Target: LRR domain containing protein from Cannabaceae: MLHIGGQIPTFTRLTDEPLKHIKYLPNSTYIHLYQAYDGEQQHFEEDGFQTLKELLLGKLDGLKVVKIDRGALQLLEEFEVEDCLLMQEIPSNIEQLPSLKSLQIKDMPREFMAGLQPNTGSNYSKIKHITSVAIQ

Starting antibody Fv, each chain numbered sequentially: VH: EVQLQQFGAELVKPGASVKISCKASGYISLADFIDWVKQSHGKSLEWIGDIIFRRGETVYNQKFKGKATLTVDKSSSTAYMELRSLTSEDTAIYYCARRHFWIMDHWGQGTSVTVSS VL: DIVMTQSPSSLSVSAGEKVTMSCKSSQSLYIEELGLNFLAWYQQKPGQPPKLLISGASDRYSGVPDRFTGSGSGTDFTLTISSVQAEDLAVYYCQNMIPGQPTFGAGTKLELK

This is the structural model for those sequences.
Amino acid sequence: MLHIGGQIPTFTRLTDEPLKHIKYLPNSTYIHLYQAYDGEQQHFEEDGFQTLKELLLGKLDGLKVVKIDRGALQLLEEFEVEDCLLMQEIPSNIEQLPSLKSLQIKDMPREFMAGLQPNTGSNYSKIKHITSVAIQ
Amino acid sequence: EVQLQQFGAELVKPGASVKISCKASGYISLADFIDWVKQSHGKSLEWIGDIIFRRGETVYNQKFKGKATLTVDKSSSTAYMELRSLTSEDTAIYYCARRHFWIMDHWGQGTSVTVSS
Amino acid sequence: DIVMTQSPSSLSVSAGEKVTMSCKSSQSLYIEELGLNFLAWYQQKPGQPPKLLISGASDRYSGVPDRFTGSGSGTDFTLTISSVQAEDLAVYYCQNMIPGQPTFGAGTKLELK
């Protein structure tokens, strides 16, 4: 399922980088992907997705990597990831997102979760500035 | 995981309004809706509408436009449905259900609304 | 509106018997883009809210016993209880799961002899 801009859900099957297809919706405010992607990488290109406020990546069985280029996602406020079983770590550039205030993580792989543990997680420093973090 | 709390009964007069609540506890996803469903005694289930919990955006069954108003209060994690201009046809049990994407997997216990003079 | 038609309206069987019930939609519920049938089955016991049994026509929800099986595609769907237990006394509803336009069948009432 693909939910864009607060509109009624549009069912779009995305077989390659789904964000390339979403570029045809340049004023998107909300993107929720659930089971709609079987590729290994999501790439938010430099200065891309300037109006996006919410991003949800759910049950994307092939997804391994989310890459965020400099200047992408400047207005993103809420990021949720759930049940992406091949995704081993949080995006490395997440700490550079200036508007991000809520991060929600559910049912992610053990190594993904371990990397976010306070004091012991190798990626904890990337999320410690975020106002609201929920990990389940 | 998610639990939905509804109060059990409301007795109201014809022409009045009632506002019933649905308090959510547990994890609330960006993809979570509260759907409202009417069940008259001995009858099937009838969808009233939904509301996106985090944003408050609504979709209504055309039959219930003008009858029902859906709102959320994010600070108390509570969804509300107001029914206006009540008649005997509005006597029913009203359920809230959490829908994660398209799956209504958690239901409240229902609120019985009885419209009687 | 998608009309959901369930049959029979009621069933009376002995414990341990196999039960099948039908749900037919006025339009296909198969969404090719997702490879999914947008059909759910619910159990409603007396005095209780509906409880989700099956989503996606055949996907058994967590905690639902193996004796409940959903099948079918497109417009024709079946719920099967392989060996009815006393606790299965309920009304069973099918539902069109399409967001913004969900509709329910009239239900099949299961009674034990």

All structures and binding outcomes here are computational predictions, and none has been measured.

## Mutant 1

With heavy-chain Arg54→Lys + light-chain Phe38→Leu, predicted affinity rises sharply over the starting design. Lys54 keeps arginine's hydrogen bond to target Gln104 but loses the salt bridge to target Glu78. Leu38, like the phenylalanine before it, lies against target Phe11. The heavy-chain Ile28 backbone gains a hydrogen bond to target Gln104, while heavy-chain Arg98 comes near the like-charged target Lys106. Smaller side chains may let the loops settle better, but the contacts do not explain so large a gain. This mutant becomes the reference.

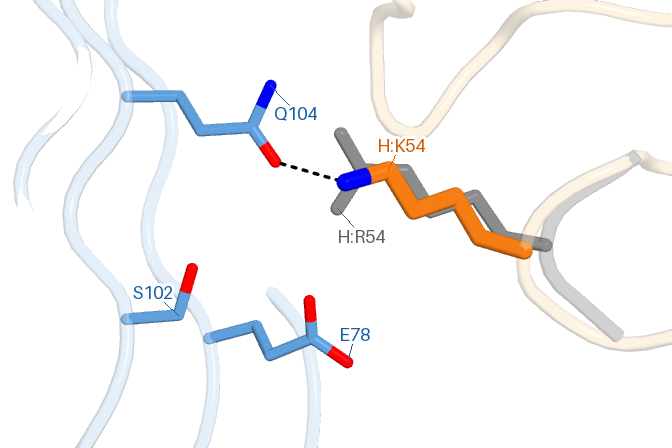
Heavy-chain Arg54→Lys near target Glu78 and Gln104, with the old side chain gray, the new one orange and target residues blue. Throughout, dashed lines are the polar contacts of just the one model drawn; some don't hold up in repeat predictions, and the text doesn't count them.

## Mutant 2

Heavy-chain Arg55→Pro + light-chain Ile31→Val is predicted to impair binding. Arg55 rests against target Tyr30 and Glu54, whereas proline reaches only Tyr30 and offers the acid no polar partner. Val31 still touches target Phe11. Heavy-chain Lys54 gains a salt bridge to target Glu78, but the heavy-chain Ile28 backbone bond is lost. The reference stays.

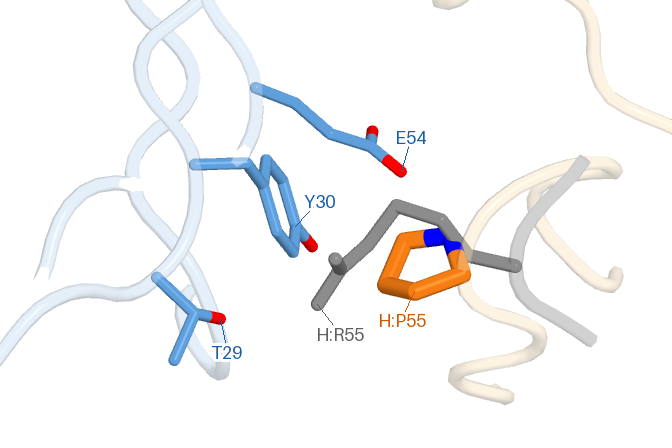
Heavy-chain Arg55→Pro beside target Tyr30 and Glu54.

## Mutant 3

Predicted affinity falls steeply with heavy-chain Arg55→Trp + Glu57→Tyr and light-chain Ile31→Phe + Pro99→Leu. In the reference, Arg55 contacts target Tyr30 and Glu54, Glu57 hydrogen-bonds to that tyrosine, and both light-chain residues touch target Phe11. The mutant cannot be placed reliably on the target, so its contacts are unknown. Crowding by the larger side chains is plausible, and the changes are dropped.

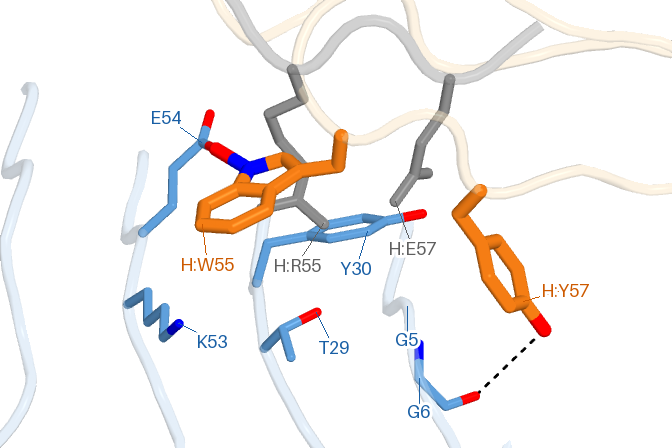
Heavy-chain Arg55→Trp + Glu57→Tyr with target Gly6, Tyr30 and Glu54.

## Mutant 4

Heavy-chain Tyr27→Gln + Lys54→Arg leaves predicted affinity about level. Gln27 retains tyrosine's hydrogen bond to target Gln104, but gives up the bond to target Glu80 and trades contact with target Lys106 for Ala134. Arg54 exchanges lysine's bond to target Gln104 for a salt bridge to Glu78. Losses and gains may cancel, and the reference is unchanged.

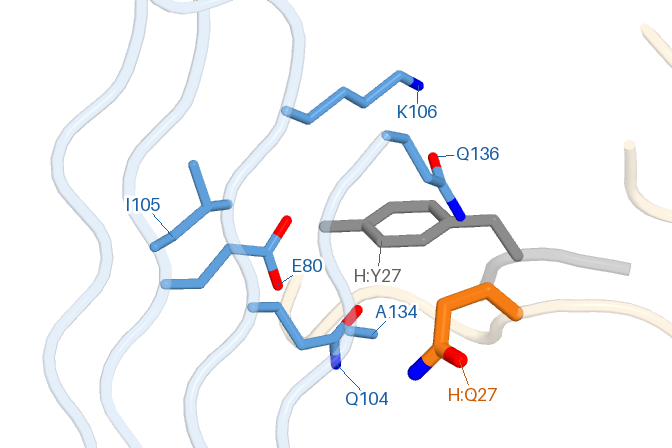
Heavy-chain Tyr27→Gln among target Glu80, Gln104, Lys106, Ala134 and Gln136.

## Mutant 5

Heavy-chain Ser29→Gly + Trp102→His and light-chain Tyr30→Leu are together predicted to impair binding severely. Glycine lacks the hydroxyl with which Ser29 bonds to target Glu80. Trp102 spans target Met1 and Tyr34, while the smaller histidine keeps only Tyr34. Light-chain position 30 has no lasting contact in either form. The antibody shifts and heavy-chain Ile28 and Lys54 lose their bonds to target Gln104, suggesting weakened anchoring. Nothing is carried forward.

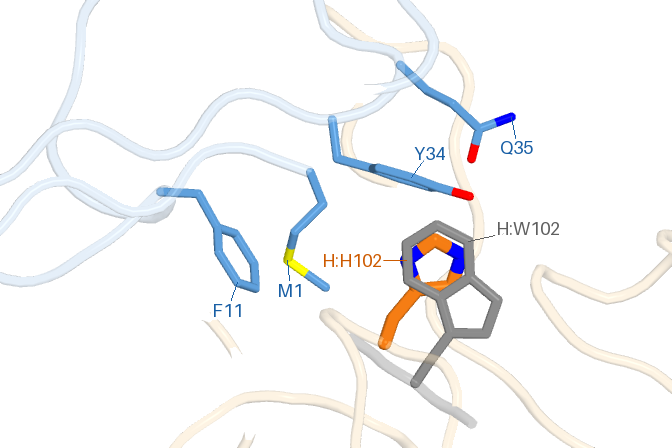
Heavy-chain Trp102→His near target Met1 and Tyr34.

## Mutant 6

For heavy-chain Ile52→Ser with light-chain Ile31→Leu + Leu34→Ile + Leu38→Phe, predicted affinity falls sharply. Ser52 loses isoleucine's faint contact with target His3 and Tyr30. Light-chain positions 31 and 38 both let go of target Phe11, although Ile34 holds on to it. The heavy-chain Ile28 and Lys54 bonds to target Gln104 also disappear. The light-chain changes are all hydrophobic, so shape seems to matter around the target's Phe11. The reference stands.

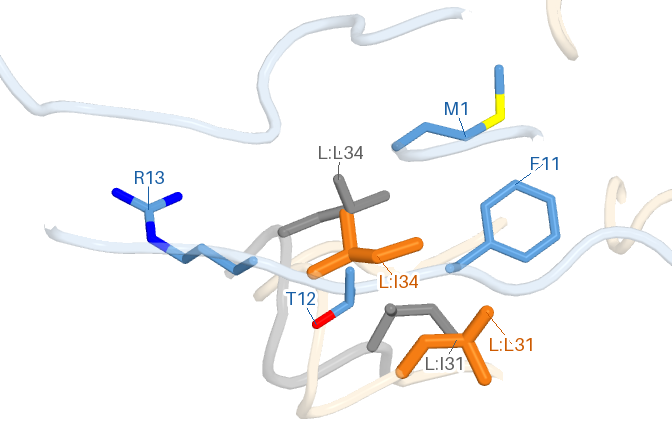
Light-chain Leu34→Ile + Ile31→Leu near target Phe11 and Thr12, with the old binder laid onto the new pose.

## Mutant 7

Combining heavy-chain Ser29→Asp + Phe101→Ile with light-chain Leu34→Pro brings a large fall in predicted affinity. No dependable pose emerges, so explanations rest on the old contacts. Aspartate would put a negative charge where serine bonds to target Glu80. Isoleucine would remove the ring lying against target Met1, Tyr34 and Leu56, and proline could distort the loop touching target Phe11. None is kept.

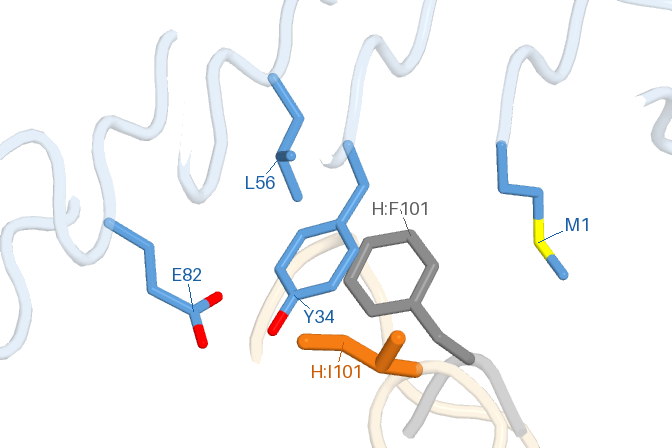
Heavy-chain Phe101→Ile, laid onto the earlier design's pose, with target Met1, Tyr34 and Leu56.

## Mutant 8

Heavy-chain Ile52→Trp + Arg55→His with light-chain Pro102→Ile is predicted to improve binding. Where isoleucine only grazes the surface, Trp52 lies against target His3, Tyr30 and His32, an aromatic patch suited to a broad ring. His55 keeps arginine's contacts with target Tyr30 and Glu54 and adds hydrogen bonds to both. Heavy-chain Lys54 switches from target Gln104 to a salt bridge with Glu78. Light-chain position 102 stays off the interface, so the heavy-chain pair is the likelier source of the gain. This is the new reference.

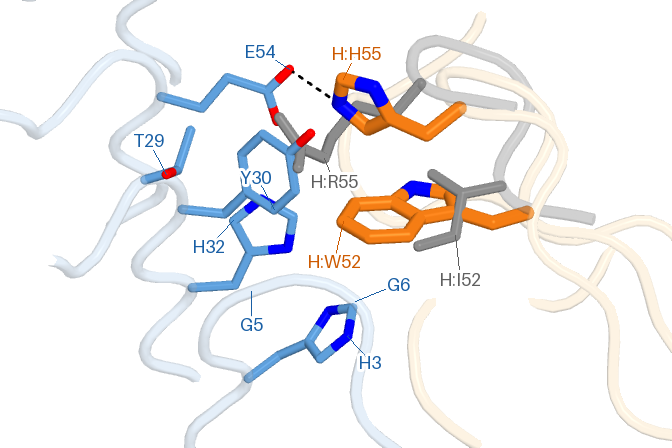
Heavy-chain Arg55→His + Ile52→Trp against target His3, Tyr30, His32 and Glu54.

## Mutant 9

Predicted affinity falls with heavy-chain Ser29→Gly + Phe101→Tyr. Glycine again forfeits the hydrogen bond to target Glu80. Tyr101 keeps target Met1, Tyr34 and Leu56 but loses phenylalanine's contact with target His32, perhaps because the hydroxyl repositions the ring. Either change could be responsible, and both are discarded.

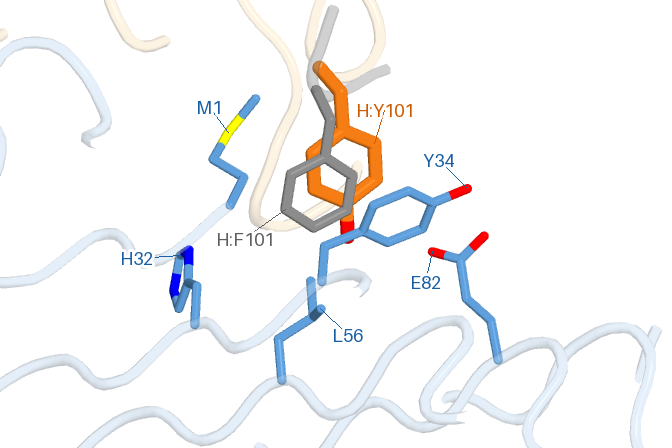
Heavy-chain Phe101→Tyr among target Met1, His32, Tyr34 and Leu56.

## Mutant 10

With heavy-chain Phe33→His + Phe53→Ile and light-chain Met97→Gln + Gln101→Leu, predicted affinity rises. None of the old residues touches the target consistently, and of the new ones only His33 brushes it, at target His3. Elsewhere, heavy-chain Ala31 gains contact with target His32 and heavy-chain His100 with target Tyr34, while heavy-chain Leu30 and Trp102 each lose some packing. The benefit may come indirectly through loop positioning. All four changes enter the reference.

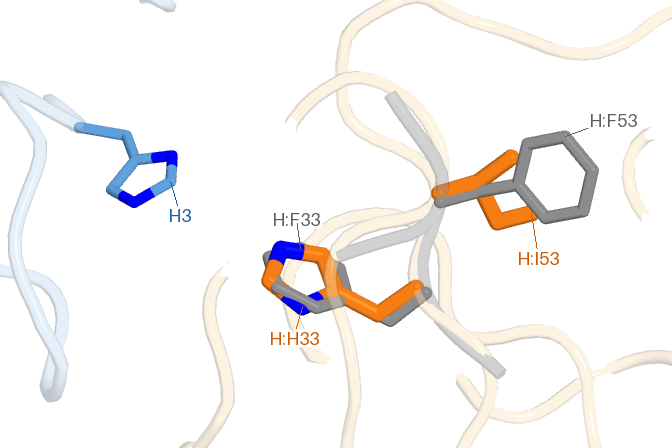
Heavy-chain Phe33→His + Phe53→Ile with target His3.

## Mutant 11

Heavy-chain His33→Tyr + Lys54→Glu is predicted to impair binding. Tyr33, like histidine, only skims target His3. Glu54 replaces lysine's salt bridge with a negative charge close to the target's own Glu54 and Glu78, making repulsion the likely cause. Heavy-chain Ala31 also leaves target His32. The reference holds.

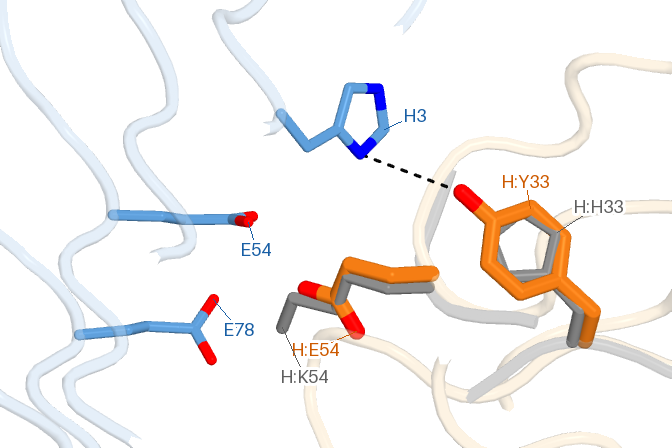
Heavy-chain Lys54→Glu + His33→Tyr with target His3, Glu54 and Glu78.

## Mutant 12

After heavy-chain Leu30→Gln + light-chain Glu32→Trp, predicted affinity falls. Gln30 keeps the backbone bond to target Glu80, gives up leucine's contact with target Glu78, and hydrogen-bonds to target His32 and the Leu55 backbone. Trp32 glances off target Arg13, where glutamate has no steady contact. The contacts do not clearly explain the fall, though the new bonds may not repay the cost of stripping water from an amide. Neither change is retained.

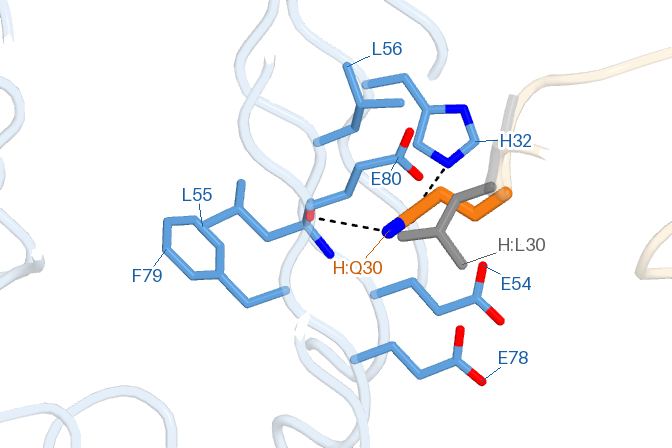
Heavy-chain Leu30→Gln near target His32, Leu55, Leu56, Glu78 and Glu80.

## Mutant 13

Heavy-chain His33→Tyr + Lys54→Glu with light-chain Gly35→Lys is predicted to impair binding. Heavy-chain Glu54 again loses the salt bridge and faces target Glu54 and Glu78, while Tyr33 lightly touches target His3 and Pro9. Unlike glycine, Lys35 just reaches target Arg13, another positive residue. The result fits repulsion at heavy-chain position 54, although that change is never tested apart from Tyr33. The reference remains.

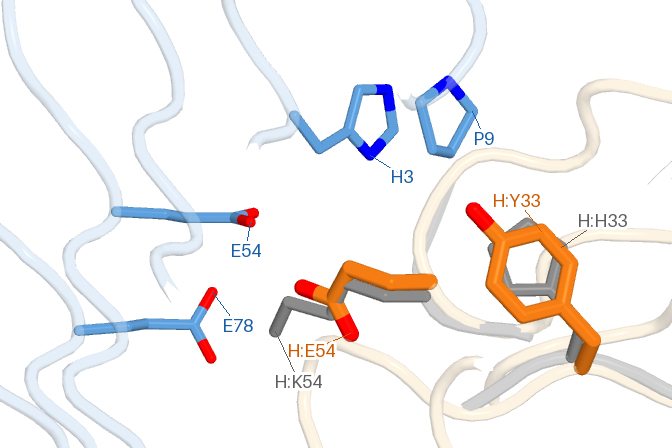
Heavy-chain Lys54→Glu + His33→Tyr with target His3, Pro9, Glu54 and Glu78.

## Mutant 14

Predicted affinity falls steeply with heavy-chain Ala31→Met + Trp52→Phe. Met31 extends beyond alanine's contact with target His32 to target His3, Pro9 and Leu56. Phe52 keeps target His3 but loses Tyr30 and His32, and heavy-chain Phe101 also leaves target His32. Methionine may crowd its neighbors while the smaller ring covers less of the aromatic patch. The changes are not kept.

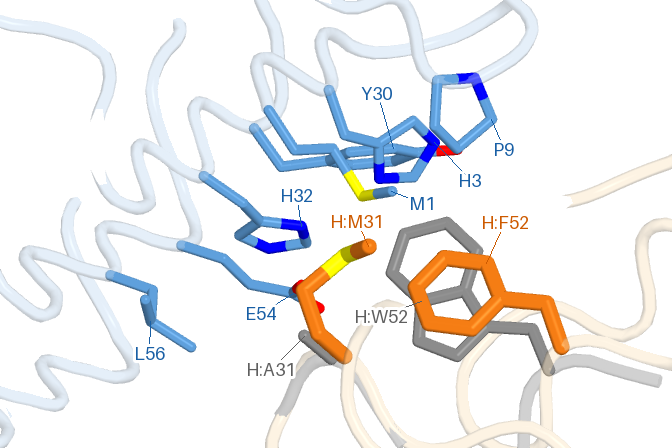
Heavy-chain Trp52→Phe + Ala31→Met near target His3, Pro9, Tyr30, His32 and Leu56.

## Final design

Mutant 10, which also carries the changes from mutants 1 and 8, is the best design, with a confidently modelled interface and predicted affinity far above the start.

Final sequence: VH: EVQLQQFGAELVKPGASVKISCKASGYISLADHIDWVKQSHGKSLEWIGDIWIKHGETVYNQKFKGKATLTVDKSSSTAYMELRSLTSEDTAIYYCARRHFWIMDHWGQGTSVTVSS VL: DIVMTQSPSSLSVSAGEKVTMSCKSSQSLYIEELGLNLLAWYQQKPGQPPKLLISGASDRYSGVPDRFTGSGSGTDFTLTISSVQAEDLAVYYCQNQIPGLITFGAGTKLELK

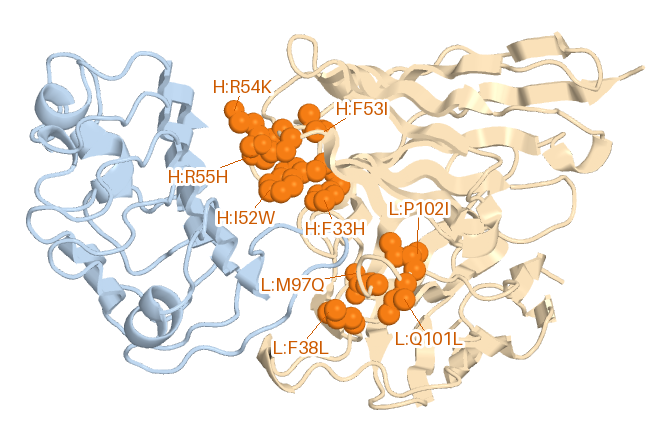
The final complex, with the target pale blue, the binder pale orange and side chains that differ from the start as orange spheres.

Because changes came in groups, preferences at single positions are inferences. The predictions favor broad aromatic coverage of the target's strands: heavy-chain Trp52 over target His3, Tyr30 and His32, with small heavy-chain Ala31 nearby, and heavy-chain Phe101 and Trp102 over target Met1 and Tyr34. The target's acidic residues appear to want donors or positive charge, supplied on the heavy chain by His55 for target Glu54, Lys54 for Glu78, Ser29 and the Leu30 backbone for Glu80, and His100 for Glu82. Target Phe11 suits the aliphatic light-chain Ile31, Leu34 and Leu38.

The predictions disfavor acids facing the target's glutamates, removal of the heavy-chain Ser29 hydroxyl, smaller side chains in place of the heavy-chain aromatic anchors, and added bulk around target Phe11.